# Reshaping a minibinder against a bacterial cytochrome c

Target, cytochrome c from a Deltaproteobacteria bacterium: MRFTLFAFTLAFTAACGEKDTGTDSGGGDSGASEVDAILALTGDATAGGTTFANVCAACHGADGASGYAANLVEEIPSKDDAFIVDIIINGDGGGMPAQDLSDQEVADVLAYVRATFGG

Starting minibinder, 90 residues: QPEFYKKIVEINGKKYRLEIERTDEGEYFFYLFPENPKKGIPPKDLALINPNSPFYKRHKEIQKKIQKSPSDDFEDMAEKILEELKKYFQ

The predicted pose of the binder on its target:
């Protein structure tokens, strides 16, 4: 008979890698840590193009420029990836609302807009 | 490499810019924009912007139809889309 009673201990140590300390005041905006998580993903520009067509093009135009929203041909080259990701997931506090996309979908859209609009 | 098509169309005496996109994954989307969109002013009749609009549901229905029976000729596809749009704008 084996005494493997402490198998829980490994599951316990694996349960919580999310512990950030001192987040009591900044806990309302977790977008910065999500931005870093998204930036660590490898985006698929092909899938991002389909997501862009489905989600983004209604506002920005299929070409990124001819819609009522900001001209992405003009805007994307001067913005860093963290800024673009932050705008997608959190909105800009004005005319662009936060988008309800998974982290991988955001990474894919980032790859698409970079391949398409530069920077 | 997405492919794009644009055409000015008229529905009930009003002009729009109909756009069709085929994505690299082979999915077809169409958009109906104002002929002359105003930067910063959301068009009220764009189906993809307002998911609670009856117009949104009609747009998605037409999009499904073109995906089931796509045409290699965007002009033919635009004519079919316009035909379907006119049924709903009566």
């Amino acid at each position: 008979m084996r005494f493997t009673l402490f198998a829980f201990t490994l599951a316990f140590t694996a349960a919580c890698g999310e512990k950030d300390t001192g987040t009591d005041s900044g806990g309302g905006d977790s977008g910065a840590s999500e931005v870093d998580a998204i930036l660590a993903l490898t985006g698929d520009a092909t899938a991002g193009g389909t997501t862009f067509a489905n989600v983004c093009a209604a506002c920005h135009g299929a070409d990124g420029a001819s819609g009522y929203a900001a001209n992405l041909v003009e805007e994307i080259p001067s913005k860093d990836d963290a800024f673009i990701v932050d705008i997608i997931i959190n909105g800009d506090g004005g005319g662009m609302p936060a988008q309800d996309l998974s982290d991988q979908e955001v990474a894919d859209v980032l790859a698409y807009v970079r391949a398409t609009f530069g920077g | 490499q997405p492919e794009f098509y644009k055409k000015i169309v008229e529905i009930n005496g009003k002009k729009y810019r109909l756009e069709i996109e085929r994505t690299d994954e082979g999915e077809y989307f169409f958009y109906l924009f104002p002929e002359n969109p105003k930067k910063g002013i959301p068009p009220k009749d764009l189906a993809l912007i307002n998911p609670n609009s009856p117009f949104y549901k009609r747009h998605k229905e037409i999009q499904k139809k073109i995906q089931k029976s796509p045409s290699d000729d965007f002009e033919d596809m635009a004519e079919k889309i316009l035909e379907e749009l006119k049924k709903y704008f009566q």

The site combines a helical face, including target T46, T50, A53 and A58, with a loop running from target G61 to N71. The binder lays its strands across this surface, and one of its loops meets target Y68. All structures and binding outcomes here are computed, not measured. Each design is compared with the parent sequence, the best found up to that point.

## The strands and neighbouring loops

Where R to N at position 17 and E to R at position 27 are made, predicted affinity falls steeply. In the parent, binder R17 hydrogen-bonds to the backbone of target S66, and binder E27 rests on target T50. The variant cannot be placed reliably, and the two effects cannot be separated.

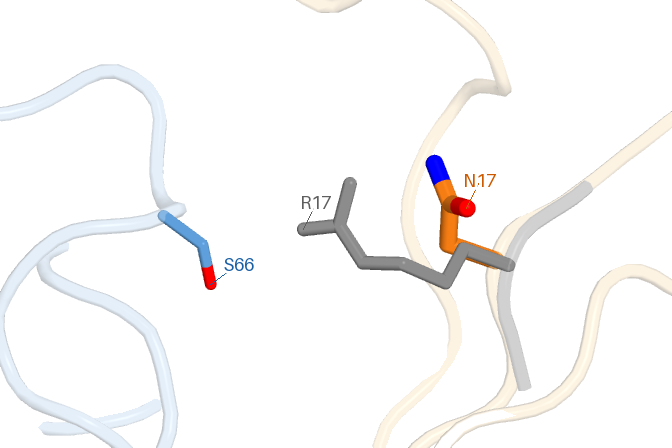
R to N at position 17 beside target S66, overlaid on the parent pose, with the old side chain gray, the new one orange and the target blue. Dashes in these pictures mark polar contacts in a single prediction; a bond that most other predictions lack is treated as absent in the text.

With I to V at position 41 and R to K at position 58, computed affinity improves. Binder residue 41 only grazes target Y68 before and after, and residue 58 makes no lasting contact. Binder F33 gains packing against target Y68, but the substituted residues' own contacts do not explain the gain. This design becomes the parent sequence.

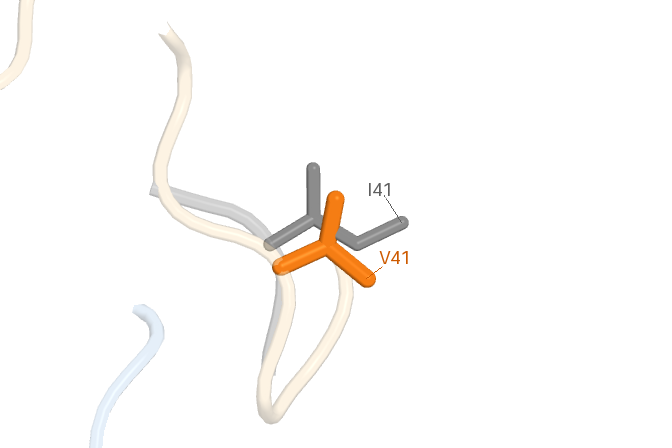
I to V at position 41, with no target residue near enough to draw.

The design with R to N at position 17 and F to K at position 29 is expected to be far less able to bind, and has no dependable pose. Binder F29 covers target T50, A53 and N54 in the parent, a patch that probably suits a ring better than a charge. Asparagine at 17 may also fall short of target S66.

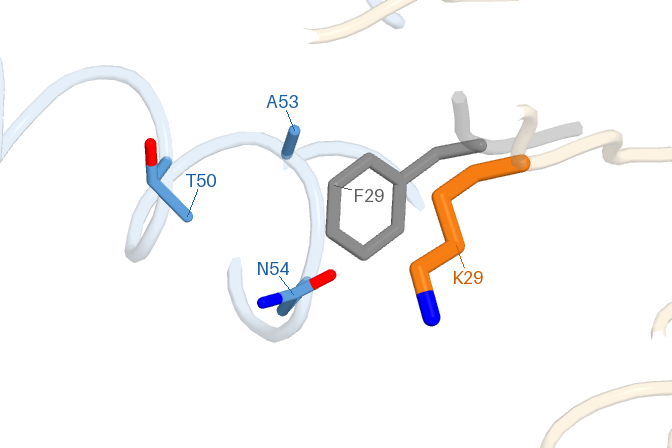
F to K at position 29, with target T50, A53 and N54.

The predicted effect of F to N at position 29 and V to E at position 41 is a large reduction in binding. No reliable complex emerges. Losing the ring over target A53 and N54 is again a plausible cause, though the new charge near target Y68 could contribute.

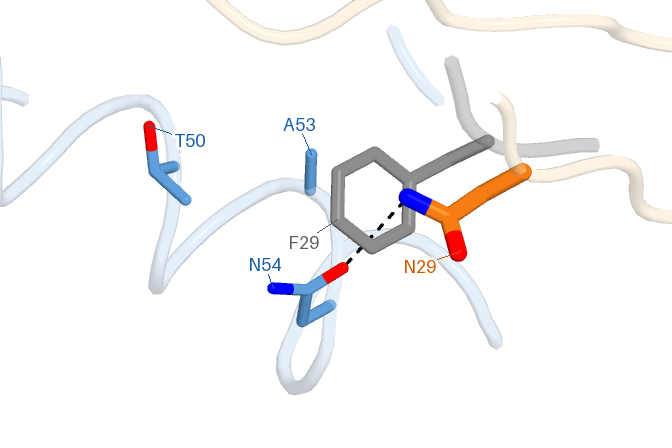
F to N at position 29, with target T50, A53 and N54.

## The binder's loops

Introduced together, E to R at position 25 and P to E at position 43 are a major setback for modelled binding. In the parent, binder E25 touches target T46 and hydrogen-bonds to T50, while binder P43 lies against target Y68. With a charge reversed and a rigid proline removed, the binder's placement becomes uncertain.

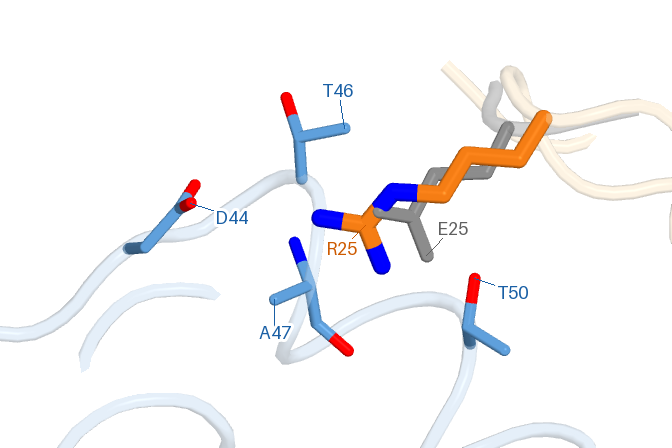
E to R at position 25, overlaid on the parent pose, with target D44, T46, A47 and T50.

K to E at position 38 and L to F at position 48 leave a weaker predicted binder. Residue 38 still brushes target Y68, and phenylalanine meets target A58 as leucine does. Binder E27 gains contact with target T50, but binder E19 loses hydrogen bonds to target A62 and S66, and binder R17 stops packing against S66. The larger ring may nudge the sheet.

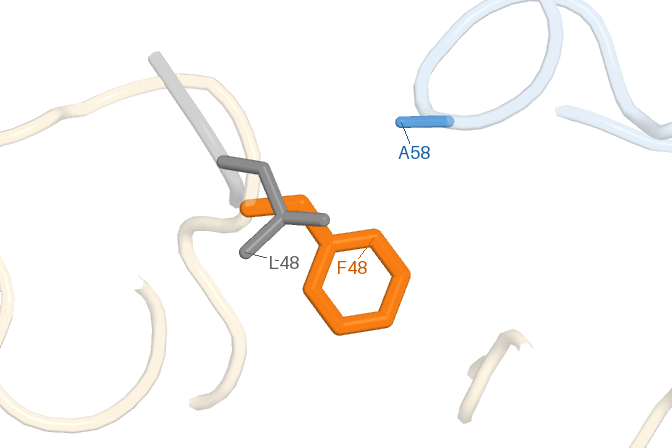
L to F at position 48, with target A58.

Where A to R at position 47 and L to W at position 48 are made, computed affinity drops sharply. The parent's A47 skims target Y68 and its L48 sits on target A58. Both replacements are much bulkier, so crowding is possible, but there is no trustworthy pose to confirm it.

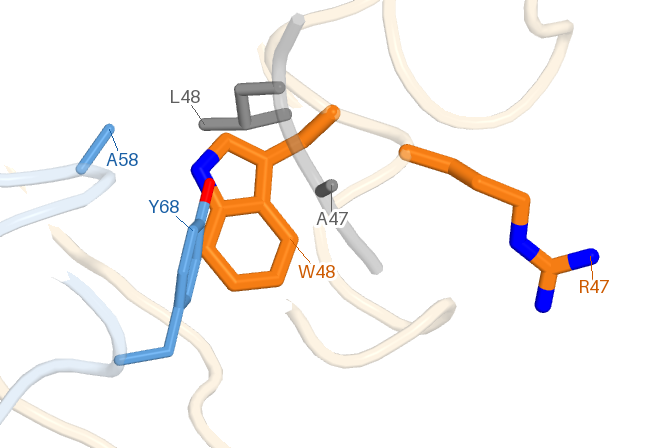
A to R at position 47 and L to W at position 48, overlaid on the parent pose, with target A58 and Y68.

With P to A at position 37 and V to I at position 41, predicted affinity is greatly diminished and the pose is unresolved. Binder P37 lies against target G67 and Y68 in the parent. Since the starting design docks with isoleucine at 41, suspicion falls more on losing the proline, which may shape this loop.

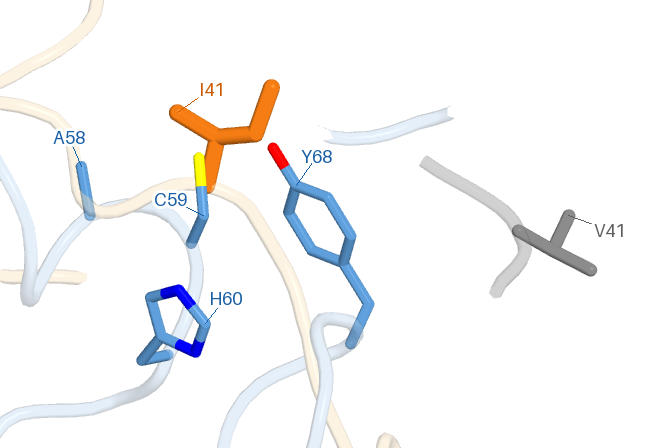
V to I at position 41, overlaid on the parent pose, with target A58, C59, H60 and Y68.

The design with P to W at position 37 and P to R at position 42 is expected to bind far less well. Both prolines contact target Y68 in the parent, and the variant finds no convincing placement. Proline rings pack well against aromatics and stiffen the backbone, a pairing these replacements probably cannot reproduce.

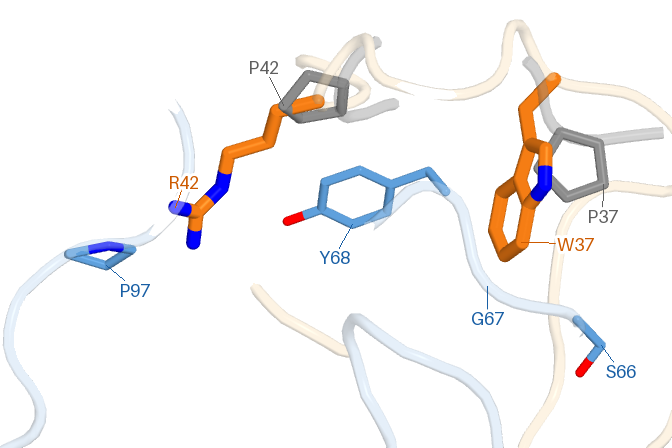
P to W at position 37 and P to R at position 42, with target S66, G67, Y68 and P97.

## Along the target's helical face

The computed effect of E to Y at position 25 and F to N at position 33 is a large reduction in binding. Tyrosine touches target T46 and A47 but lacks the glutamate's hydrogen bond to T50. Binder F33 spans target A58, G61, G67 and Y68, whereas asparagine hardly reaches A58. Losing that bridge between helix and loop may matter, although it is not tested alone.

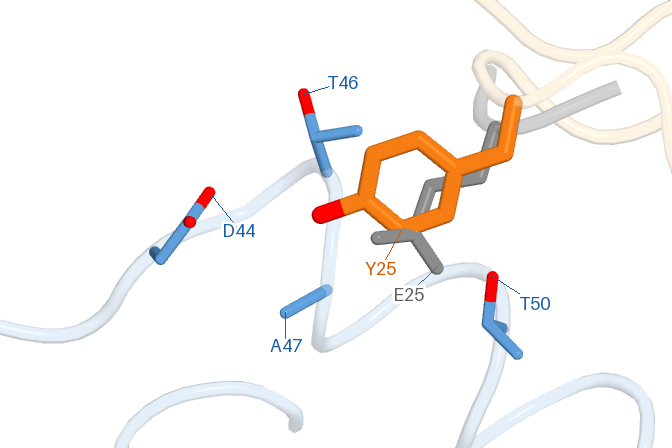
E to Y at position 25, with the parent overlaid on the new pose, near target D44, T46, A47 and T50.

Introduced together, A to V at position 47 and L to W at position 48 are a setback for predicted binding. Valine has no stable contact, tryptophan stays on target A58, and binder F33 loses target Y68. The earlier W48 design differs only in having arginine at 47, so its heavier penalty traces to that residue.

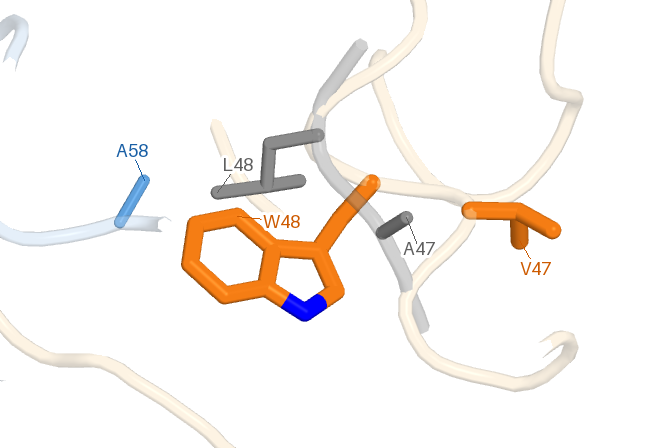
A to V at position 47 and L to W at position 48, with the parent overlaid on the new pose, near target A58.

E to L at position 21 and D to E at position 24 leave a stronger predicted binder. Binder E21 scarcely engages the target, whereas leucine settles against target F52, A53 and A62, a nonpolar patch likely to prefer hydrocarbon to a carboxylate. The longer E24 turns a glancing contact with target T46 into a hydrogen bond. Either could supply the gain, which comes despite binder T23, E25 and F29 losing contacts with target T50. Both substitutions enter the parent sequence.

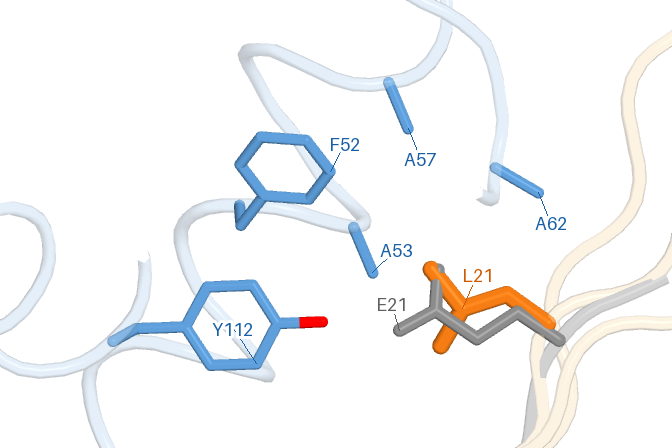
E to L at position 21, with the parent overlaid on the new pose, near target F52, A53, A57, A62 and Y112.

## Across the sheet and the target loop

Where K to R at position 6 and I to H at position 20 are made, modelled affinity declines. Arginine keeps the salt bridge to target D63 and adds a hydrogen bond to S66, while histidine gives up a faint contact with target A62. Other contacts appear, but binder F33 loses target Y68, which may outweigh them.

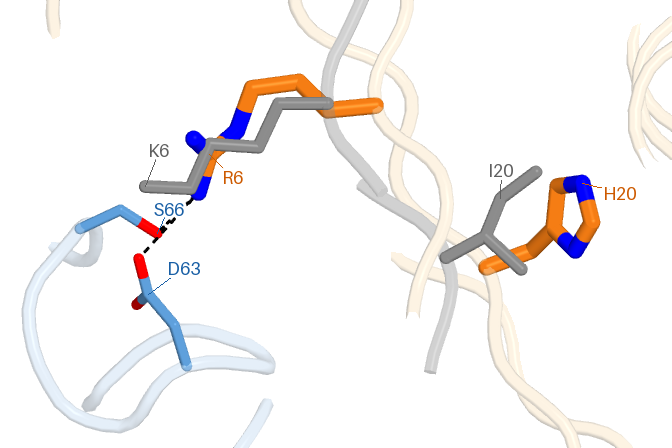
K to R at position 6 and I to H at position 20, with target D63 and S66.

With F to Y at position 29 and L to N at position 48, predicted affinity is diminished. Tyrosine preserves the packing against target A53 and N54, but polar asparagine nearly lets go of target A58, and binder F33 again loses target Y68. Thinner nonpolar cover around A58 is a possible reason.

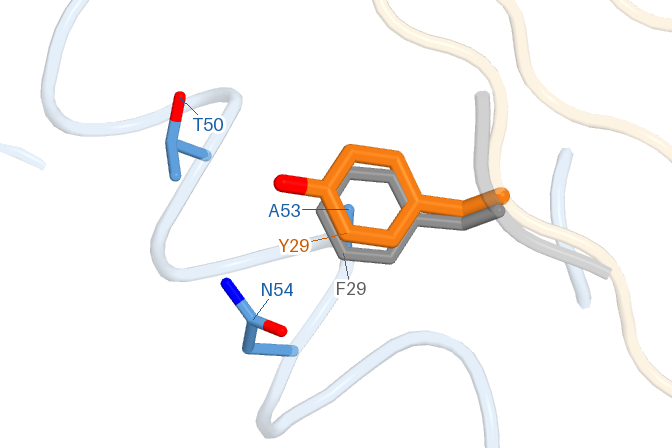
F to Y at position 29, with target T50, A53 and N54.

The design with E to Y at position 19 and E to D at position 25 is expected to be far less able to bind, and its docking is uncertain. The parent's E19 hydrogen-bonds to target S66 and the A62 backbone, despite the like charge of nearby target D63. Tyrosine removes that repulsion but may not fit this polar spot. The shorter aspartate could also weaken contact with target T46.

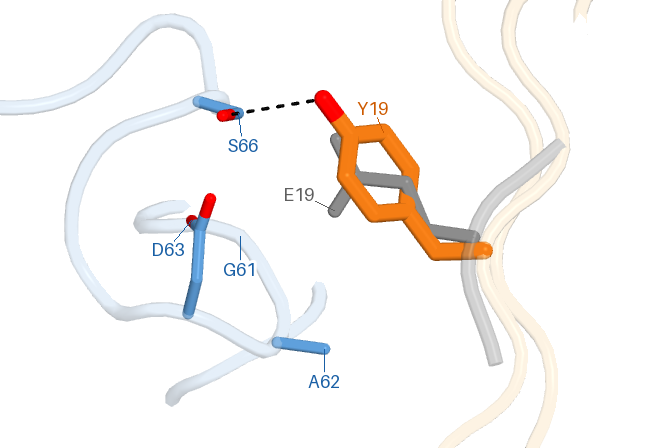
E to Y at position 19, with target G61, A62, D63 and S66.

The predicted effect of F to W at position 33 and P to L at position 43 is a large reduction in binding. Tryptophan keeps target A58, G61 and Y68 but not G67, and leucine still meets Y68. The binder shifts, however, and its K39 loses hydrogen bonds to the backbone of target A65, G67 and A69. The added bulk may push the two loops out of register.

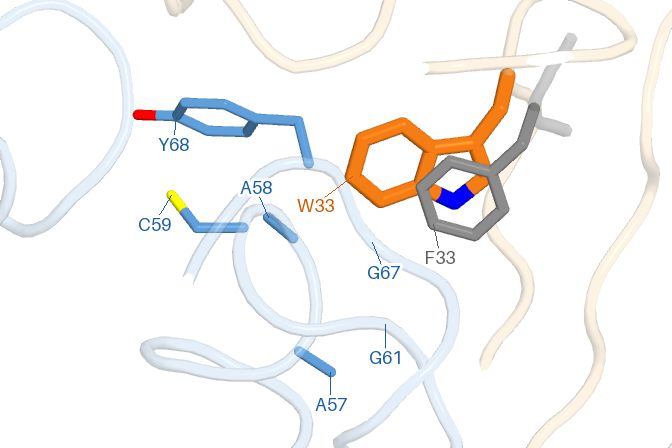
F to W at position 33, with target A57, A58, C59, G61, G67 and Y68.

Introduced together, R to K at position 17 and E to Y at position 27 are a setback for computed binding. Lysine retains the hydrogen bond to the target S66 backbone without arginine's packing, and residue 27 remains marginal at target T50. Binder E25 regains its bond to T50, but binder L21 loses target A62 and binder F33 loses target Y68, suggesting a looser fit.

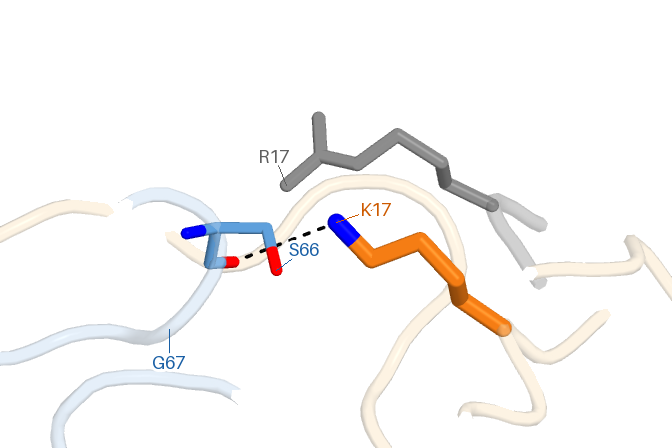
R to K at position 17, with target S66 and G67.

## The whole interface

The best design carries L21, E24, V41 and K58, and is predicted to bind far better than the start, with a confidently modelled interface.

Final sequence: QPEFYKKIVEINGKKYRLEILRTEEGEYFFYLFPENPKKGVPPKDLALINPNSPFYKKHKEIQKKIQKSPSDDFEDMAEKILEELKKYFQ

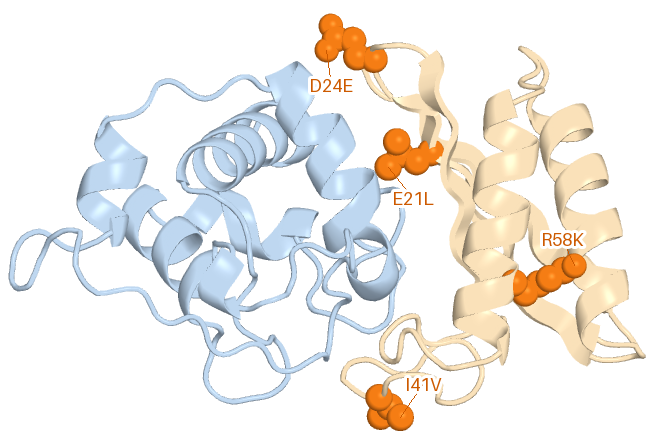
The final complex, with the target pale blue, the binder pale orange and side chains that differ from the start as orange spheres.

The predictions favor a nonpolar centre over the target's alanine-rich face. Binder L21 covers target F52, A53 and A62, the rings of binder F29 and Y31 lie along the helix, and binder L48 caps target A58. Binder F33 reaches across to target Y68, a contact missing from several weaker predicted designs.

At the rim, they favor polar side chains with reach: binder K6 for target D63, R17 and E19 for target S66, E24 for target T46, and K39 for the target loop's backbone. Target Y68 is best served by the binder loop with prolines at 37, 42 and 43 and a backbone hydrogen bond from G40.

Because the substitutions come in pairs, most single-position preferences remain inferences. Within that limit, the predictions argue against replacing the rings at binder positions 29 and 33 with lysine or asparagine, removing the loop prolines, shortening R17, or adding bulk at 19, 33, 47 and 48.